# Varying an antibody Fv against a Duganella anti-sigma factor

The target is an anti-sigma regulatory factor (Ser/Thr protein kinase) from Duganella.

Target sequence: MNVTLNHAVLMVAAQAAELRRAAAWLHSEAGARAVPEEDIARLDMCLHEAMANILDHSGLAAPAQIALRLQVQAQARSAVLTIADGGAPYDPTQAATPERPRTLEDTLPGGLGVVMLRGHSDQLDYAYRDGQNCLSVTVRWRAA

Starting VH and VL, each numbered sequentially: VH: EVQLVESGGGLVKPGGSLKLSCTASGFTFSSYSMSWVRQTPEKRLEWVAFIFSAGSSAYYPDTVKGRFTISRDNAENTLYLQMSSLKSEDTAIYYCARAKDRGLDYWGLGTTLTVSS VL: DIQMTQSPSSLSASLGGRVTITCKASQDIDKYLAWYQHKPGKGPRLLIHYTSRLAPGIPSRFSGSGSGRDYSFSISNLEPEDVATYYCLQVLSLLSFGAGTKLELK

Modelled complex:
């Protein structure tokens, strides 16, 4: 009998090439914990957007690391992906509001923007603690 | 100048296969997510496929899921759409588009697929 | 899936006039809506993103507004080059287009 912990962690460099490694990790670890395929896809879309936002901010400090944590609560039919970086405080959950200036949009590398976080998650939580931005993305699914 | 040039359209019988290409220039292709969008004969625009910048993941509407595959070669600045099990309702002009800033900001001129007996 | 209901399906208006096109989303899209112009033989052209922000190089006679589920797009001081089909696009949850509005001049 294989025993799978309810969580997995991965450290990646803040580089565009690391997106492939991060996505492969997410699909493998969530699949191993029986997260439904459509909910893995939702987490994957959020992962790509969250990492793109970090890459935009960490471009000034190239050696930055991104910590990924996947926690699955099989009984609650929920999964939480946490993405943490040591950059300056930046709450991507507020970027959907019009009060944030958009003067840097011409230089952003290219997803659809922070909208993928809101459109593909059931819950978003942001905190800045111990020098780190911590974004948590929750997806939930229905019993089979 | 951003340019997206689609190619590979043509006439195909129902059930057939075809691969479209889109060559990109004027921007760092590997930094952008890309999409295929089609215009039907009824002048409707329909999203067909989306792929992230690293080619790491791809997404499709239910209408084409399992029949179409988007892919990219970042070394060749080229986006692809492999289509199989083609149906008459797949007849359309197919556009390659770049995703940026809450939209698809640059589009090609399109390539036409006709699915007819 | 988010459905976009665009109206009217067609419009006819005079040079120098003003037209308004609407899109209604099946759910709140939080202003994540874009407007496109499409002419035969060309690719669609982004006019407006995030409800009201003009794309680079787009004249200020194009405008957009809205919130929640209800969005509007207007062209003022109509010119001959504005003859086209116009589409809205929501980008909150993947991508969904409105059915289009064909604009003609009288």
């Amino acid at each position: 009998m294989n025993v799978t912990l309810n969580h997995a962690v991965l450290m990646v460099a803040a580089q565009a090439a690391e997106l492939r490694r991060a996505a492969a990790w997410l699909h493998s670890e969530a699949g191993a914990r029986a997260v439904p395929e459509e909910d893995i896809a939702r987490l994957d879309m959020c992962l790509h957007e969250a990492m793109a936002n970090i890459l935009d901010h960490s471009g000034l400090a190239a050696p930055a690391q991104i910590a990924l944590r996947l926690q699955v609560q099989a009984q609650a039919r929920s999964a939480v992906l946490t993405i943490a970086d040591g950059g300056a405080p930046y709450d991507p959950t507020q970027a959907a509001t019009p009060e944030r200036p958009r003067t840097l949009e011409d230089t952003l590398p290219g997803g659809l923007g922070v909208v993928m976080l809101r459109g593909h998650s059931d819950q978003l939580d942001y905190a800045y603690r111990d020098g780190q931005n911590c974004l948590s993305v929750t997806v939930r699914w229905r019993a089979a | 100048e951003v340019q997206l040039v689609e190619s590979g359209g043509g006439l195909v019988k129902p059930g057939g296969s075809l691969k479209l290409s889109c060559t990109a220039s004027g921007f760092t292709f590997s930094s952008y997510s890309m999409s295929w969008v089609r215009q039907t004969p009824e002048k409707r625009l329909e999203w067909v496929a989306f792929i992230f910048s690293a080619g790491s993941s791809a997404y499709y509407p239910d209408t084409v899921k399992g029949r179409f595959t988007i892919s990219r070669d970042n070394a060749e600045n080229t986006l692809y759409l492999q289509m199989s099990s083609l149906k008459s309702e797949d007849t359309a002009i197919y556009y390659c588009a770049r995703a940026k800033d809450r939209g698809l900001d640059y589009w090609g001129l399109g390539t036409t697929l006709t699915v007819s007996s | 899936d988010i459905q976009m209901t665009q109206s009217p399906s067609s419009l006819s208006a005079s040079l120098g006039g003003r037209v308004t096109i609407t899109c209604k989303a099946s759910q709140d899209i939080d202003k994540y809506l874009a407007w496109y112009q499409h002419k035969p033989g060309k690719g669609p052209r982004l006019l407006i993103h995030y409800t009201s922000r003009l794309a680079p190089g787009i004249p200020s006679r194009f405008s957009g507004s809205g919130s929640g589920r209800d969005y509007s797009f207007s062209i003022s001081n109509l010119e001959p080059e504005d003859v086209a089909t116009y589409y809205c696009l929501q980008v909150l949850s993947l991508l969904s287009f409105g059915a289009g509005t064909k604009l003609e001049l009288k």

All structures and binding outcomes here are predicted, not measured.

## Variant 1

Tyrosine replaces VH Ser56, which touches target Arg20 and hydrogen-bonds to His48, and glutamate replaces VL Asp30, which forms a salt bridge with target Arg118. The pair is predicted to hurt binding badly, so the starting design stays. No reliable complex emerges, though tyrosine may be too bulky for serine's place.

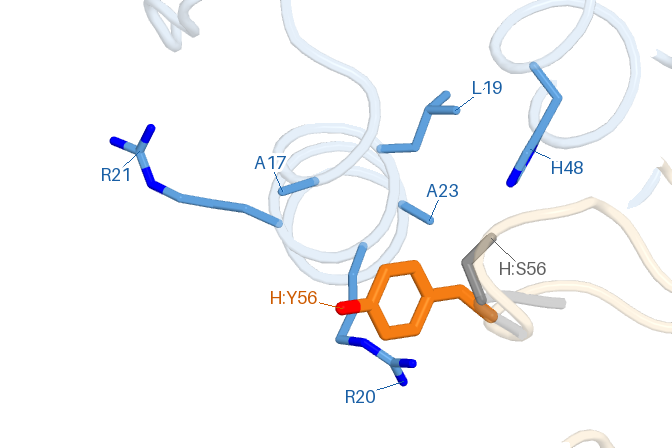
Tyrosine (orange) in place of VH Ser56 (gray), overlaid on the earlier pose near target Arg20 and His48 (blue). Each close-up shows one of several predicted models, with close polar atoms joined by dashes; the description keeps to bonds found in a majority of the models.

## Variant 2

Tyrosines replace VL Leu92, which rests against target Val115 and Gly119, and VL Leu94, which meets target Met45. With both, the modelled grip improves, making this the best design so far.

VL Tyr92 lies against target Arg118 and Gly119 and hydrogen-bonds to the Arg118 backbone, while VL Tyr94 reaches target His120 as well as Met45. The rings probably cover more of the helical surface, and a hydroxyl offers a bond that leucine's side chain cannot.

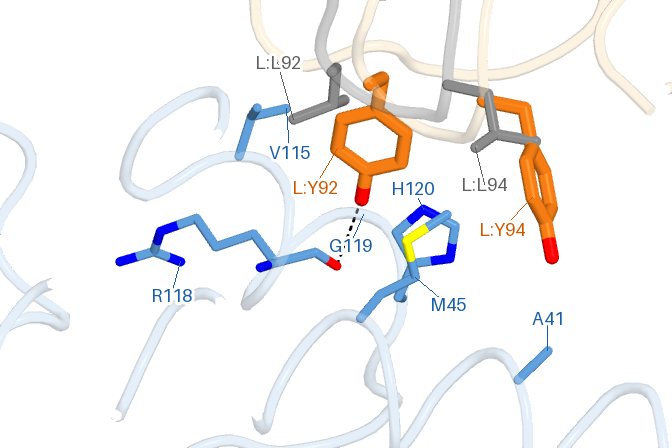
Tyrosines in place of VL Leu92 and Leu94, with target Met45, Arg118 and His120.

## Variant 3

Threonine replaces VH Arg102, which brushes target Leu112 and nearby residues, and isoleucine replaces VL Ser93, which sits against target Gly119. This binder is predicted to fall far short of the best design so far. Both new residues make only glancing contact, and the shifted Fv loses target Arg20. Branched isoleucine may fit poorly so near the helix backbone.

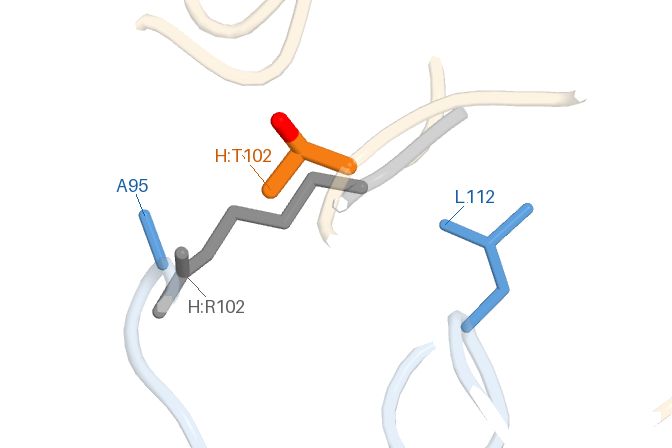
Threonine in place of VH Arg102, overlaid in the new pose near target Ala95 and Leu112.

## Variant 4

Valine replaces VH Phe52, which lies against target Met45 and His48, and leucine replaces VL His49, a framework residue without steady contact. Predicted binding suffers greatly, and no dependable pose is found. Losing the aromatic ring is a plausible cause, though the framework substitution could contribute.

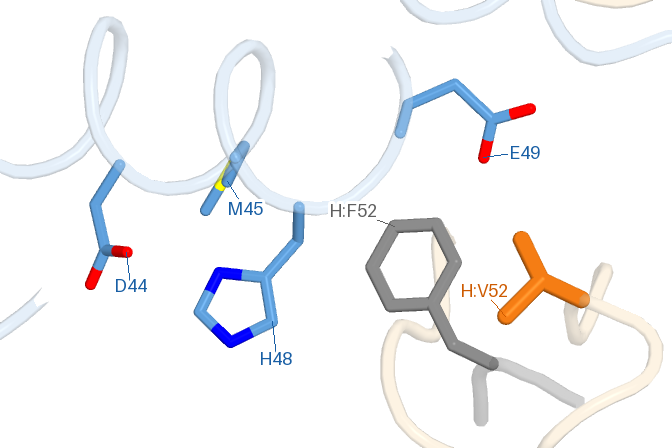
Valine in place of VH Phe52, with target Met45 and His48.

## Variant 5

Lysine replaces the loosely engaged VH Arg102, and threonine replaces VL Tyr92, the partner of target Arg118 and Gly119. With these, the computed grip is far worse and the placement uncertain. Lysine preserves the charge, but threonine is probably too short to reproduce tyrosine's contacts.

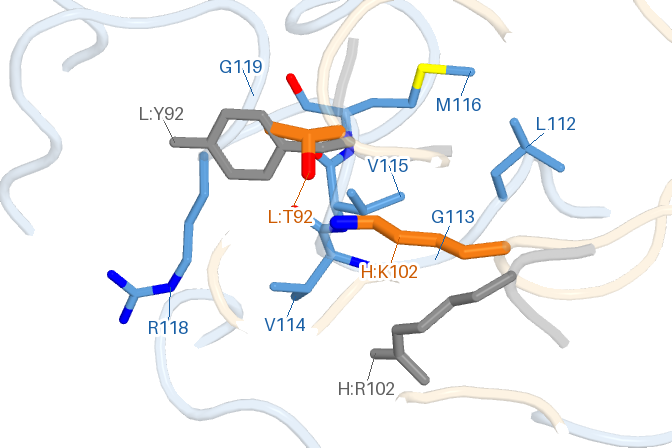
Lysine in place of VH Arg102 and threonine in place of VL Tyr92, overlaid on the earlier pose near target Val115 and Arg118.

## Variant 6

Glutamate replaces VH Tyr32, which grazes target Asp106 and Gly110, and proline replaces VH Ser56, which contacts target Leu19, Arg20 and His48. This binder is expected to trail the best design so far by a wide margin. It docks differently, with neither new residue steadily engaged. Proline removes a hydrogen-bonding hydroxyl and may distort the loop.

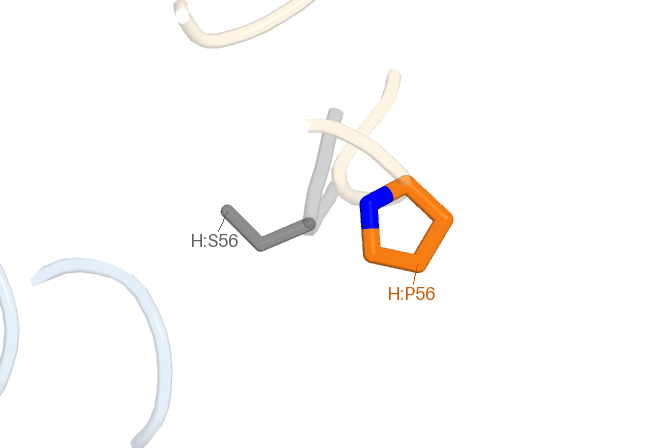
Proline in place of VH Ser56, with the old binder overlaid on the new pose.

## Variant 7

Tyrosine replaces VH Ser33, which just reaches target Gly111, and asparagine replaces VH Phe52, the ring against target Met45 and His48. The pair hurts predicted binding.

VH Tyr33 hydrogen-bonds to target Glu49 and covers Gly110 through Gly113, but VH Asn52 makes little contact. The Fv shifts and loses hydrogen bonds to target Arg20 and His48, so the gains apparently fail to offset the losses.

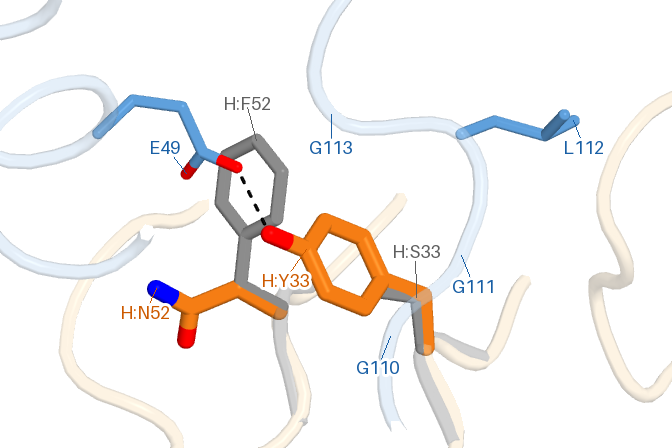
Tyrosine and asparagine in place of VH Ser33 and Phe52, overlaid in the new pose near target Glu49 and Gly111.

## Variant 8

Lysines replace VL Tyr32, which leans on target Val115, and VL Arg53, which lies along target Thr97 and Pro98. With both, the modelled grip weakens. VL Lys32 still meets target Val115, but VL Lys53 only skims target Pro98. The pose moves and VL Tyr92 loses its hydrogen bond, suggesting that flexible lysines position the Fv less well.

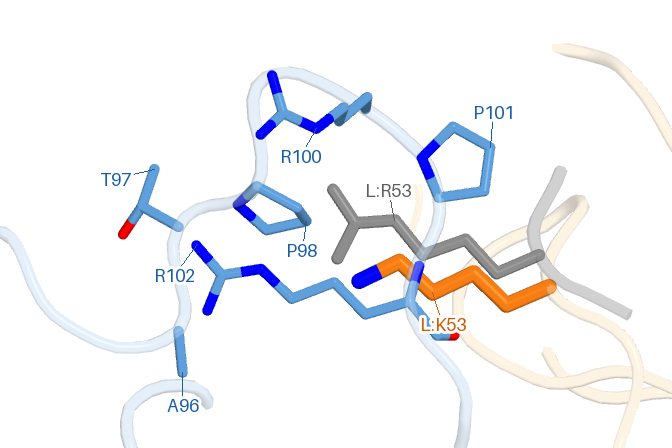
Lysine in place of VL Arg53, with target Thr97 and Pro98.

## Variant 9

Lysine replaces VH Ser31, which touches target Pro109, and serine replaces VH Ala54, which meets target Leu19 and bonds through its own backbone to target Arg20. Computed binding drops sharply. With no trustworthy pose, contacts cannot explain why.

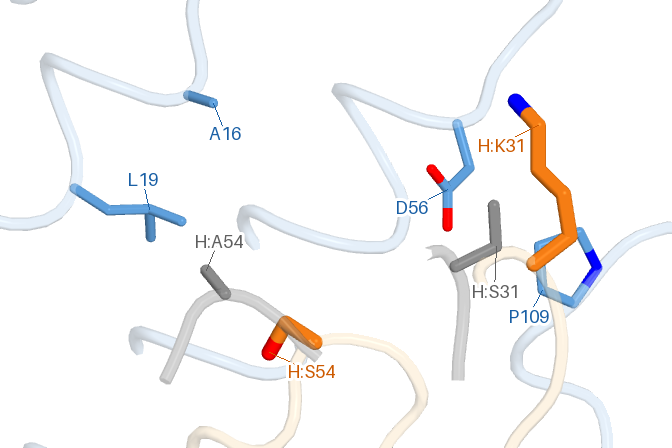
Lysine and serine in place of VH Ser31 and Ala54, with target Leu19 and Pro109.

## Variant 10

Tryptophan replaces VL Tyr92, which hydrogen-bonds to target Arg118, and leucine returns in place of VL Tyr94, which spans target Met45 and His120. This binder is predicted to underperform the best design so far. VL Trp92 covers target Val115, Arg118 and Gly119 without the hydrogen bond, and VL Leu94 misses target His120. Hydrophobic bulk alone seems a poor substitute for the tyrosines.

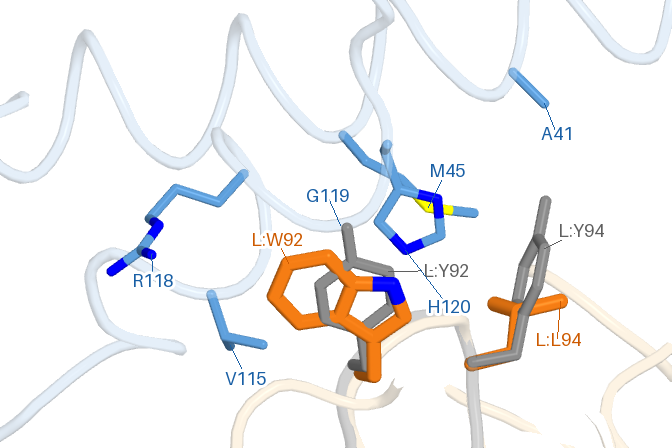
Tryptophan and leucine in place of VL Tyr92 and Tyr94, with target Met45, Arg118 and His120.

## Variant 11

Aspartate replaces VH Gly55, which grazes target Arg20, and tryptophan replaces VL Tyr32, beside target Val115. With these, the expected grip is much poorer, and no convincing pose appears. The VH loop may need glycine's flexibility, or the larger ring may crowd the interface.

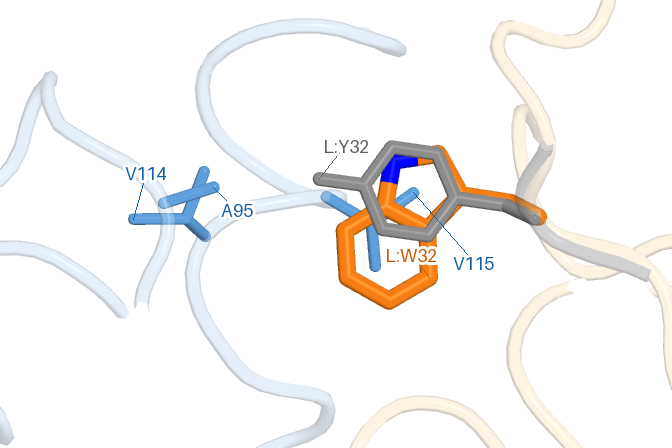
Tryptophan in place of VL Tyr32, overlaid on the earlier pose near target Val114 and Val115.

## Variant 12

Asparagine replaces VH Ser33, which lightly touches target Gly111, and methionine replaces VL Arg53, against target Thr97 and Pro98. This binder is predicted to outbind the best design so far, and both substitutions carry forward.

VH Asn33 only brushes target Gly110 and Gly111, VL Met53 has no lasting contact, and VL Tyr92 loses its hydrogen bond. These contacts do not explain the gain.

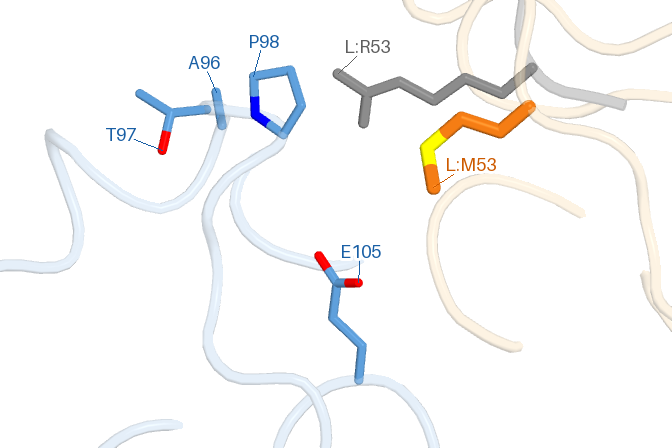
Methionine in place of VL Arg53, with target Thr97 and Pro98.

## Variant 13

Arginine replaces VH Ser56, the partner of target Arg20 and His48; threonine replaces VH Ala99, which skims target Gly110 through Leu112; and leucine replaces VL Tyr32, against target Val115. Together they severely hurt predicted binding.

VH Thr99 presses on target Leu112, but the other new residues hardly engage. The pose shifts, pulling VH Phe52 off target Met45, His48 and Met116, perhaps to accommodate the long arginine.

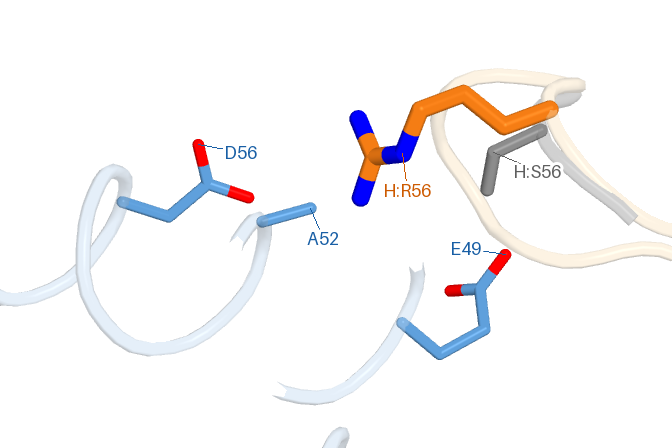
Arginine in place of VH Ser56, overlaid in the new pose near target Glu49, Ala52 and Asp56.

## Variant 14

Lysine replaces VH Ser31, which grazes target Pro109 and Gly110. Leucine replaces VH Tyr59, which touches target Ala41 and Met45 and hydrogen-bonds to Asp44. Alanine replaces VL Ser93, which brushes target Gly119 and His120. With all three, the modelled grip strengthens, giving a new best design so far.

The Fv shifts, seating VH Leu59 against target Met45, Met116 and His120, and VL Ala93 against target Arg118. VH Lys31 scarcely engages. VH Asn33 gains a hydrogen bond to the target Gly111 backbone, while VH Trp47 and Phe50 gain target Met116 and Leu112, respectively. Better burial of this hydrophobic patch may explain the result, although no substitution is tested alone.

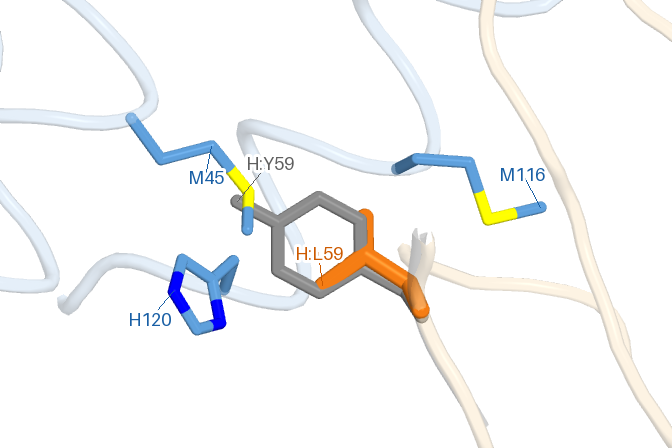
Leucine in place of VH Tyr59, overlaid in the new pose near target Met45, Met116 and His120.

## Variant 15

Tyrosine returns in place of VH Leu59, which contacts target Met45, Met116 and His120, and serine replaces VL Tyr94, which covers target Met116, Gly119 and His120. This binder's predicted binding falls far below the best design so far.

VH Tyr59 keeps leucine's partners. VL Ser94 retains a backbone hydrogen bond with target Val115 but loses the ring's packing, making it the likelier cause.

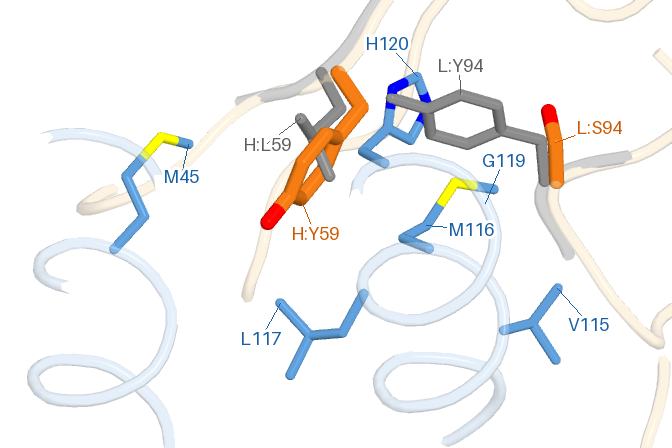
Tyrosine in place of VH Leu59 and serine in place of VL Tyr94, with target Met45, Met116 and His120.

## Variant 16

Glutamine replaces VH Ser56, which now touches target His48 and hydrogen-bonds to Glu49; isoleucine replaces VH Gly103, which grazes target Leu112; and threonine replaces VL Tyr94, against target Met116, Gly119 and His120. The combination greatly harms computed binding and yields no reliable pose. Crowding in VH and losing the VL ring are both plausible reasons.

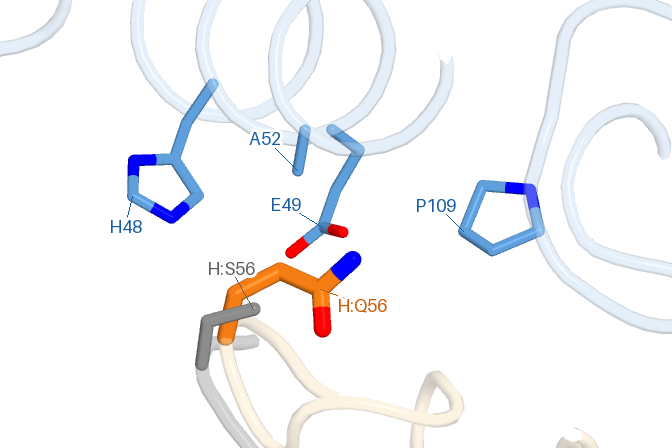
Glutamine in place of VH Ser56, overlaid on the earlier pose near target His48 and Glu49.

## The resulting design

Variant 14 is best overall, with a confidently modelled interface and far better predicted binding than the start. It carries VH Lys31, Asn33 and Leu59, and VL Met53, Tyr92, Ala93 and Tyr94.

Final sequence: VH: EVQLVESGGGLVKPGGSLKLSCTASGFTFSKYNMSWVRQTPEKRLEWVAFIFSAGSSALYPDTVKGRFTISRDNAENTLYLQMSSLKSEDTAIYYCARAKDRGLDYWGLGTTLTVSS VL: DIQMTQSPSSLSASLGGRVTITCKASQDIDKYLAWYQHKPGKGPRLLIHYTSMLAPGIPSRFSGSGSGRDYSFSISNLEPEDVATYYCLQVYAYLSFGAGTKLELK

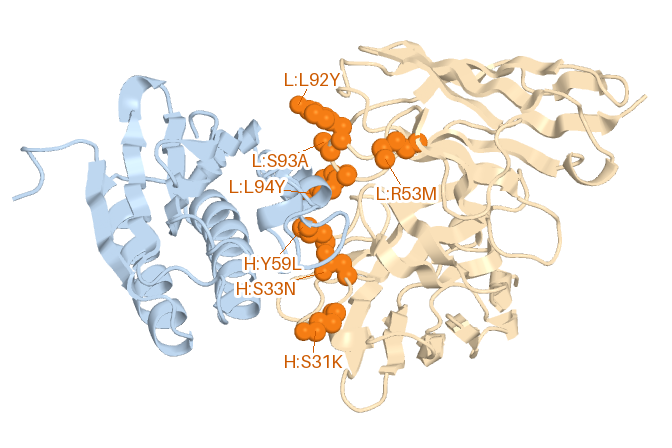
The final complex, with the target pale blue, the binder pale orange and substituted side chains as orange spheres.

## What this target wants

The predictions favor hydrophobic cover for target Met45, Leu112, Val115 and Met116, supplied by aromatic VH Trp47 and Phe50 and aliphatic VH Leu59 and Leu104, alongside VL Val91 and Leu95. They also favor tyrosines at VL 92 and 94 along the helix bearing target Arg118 and His120.

Polar partners complete the modelled interface: VH Asn33 for the target Gly111 backbone, small VH Ser56 and Ser57 for target Glu49, and VH Arg102 and VL Tyr32 for target Glu105.

The predictions discourage larger residues or proline at VH 56, removing the rings at VH 52, VL 92 or VL 94, and replacing VH Arg102 or VL Tyr32. Each warning is tentative, because every variant combines substitutions.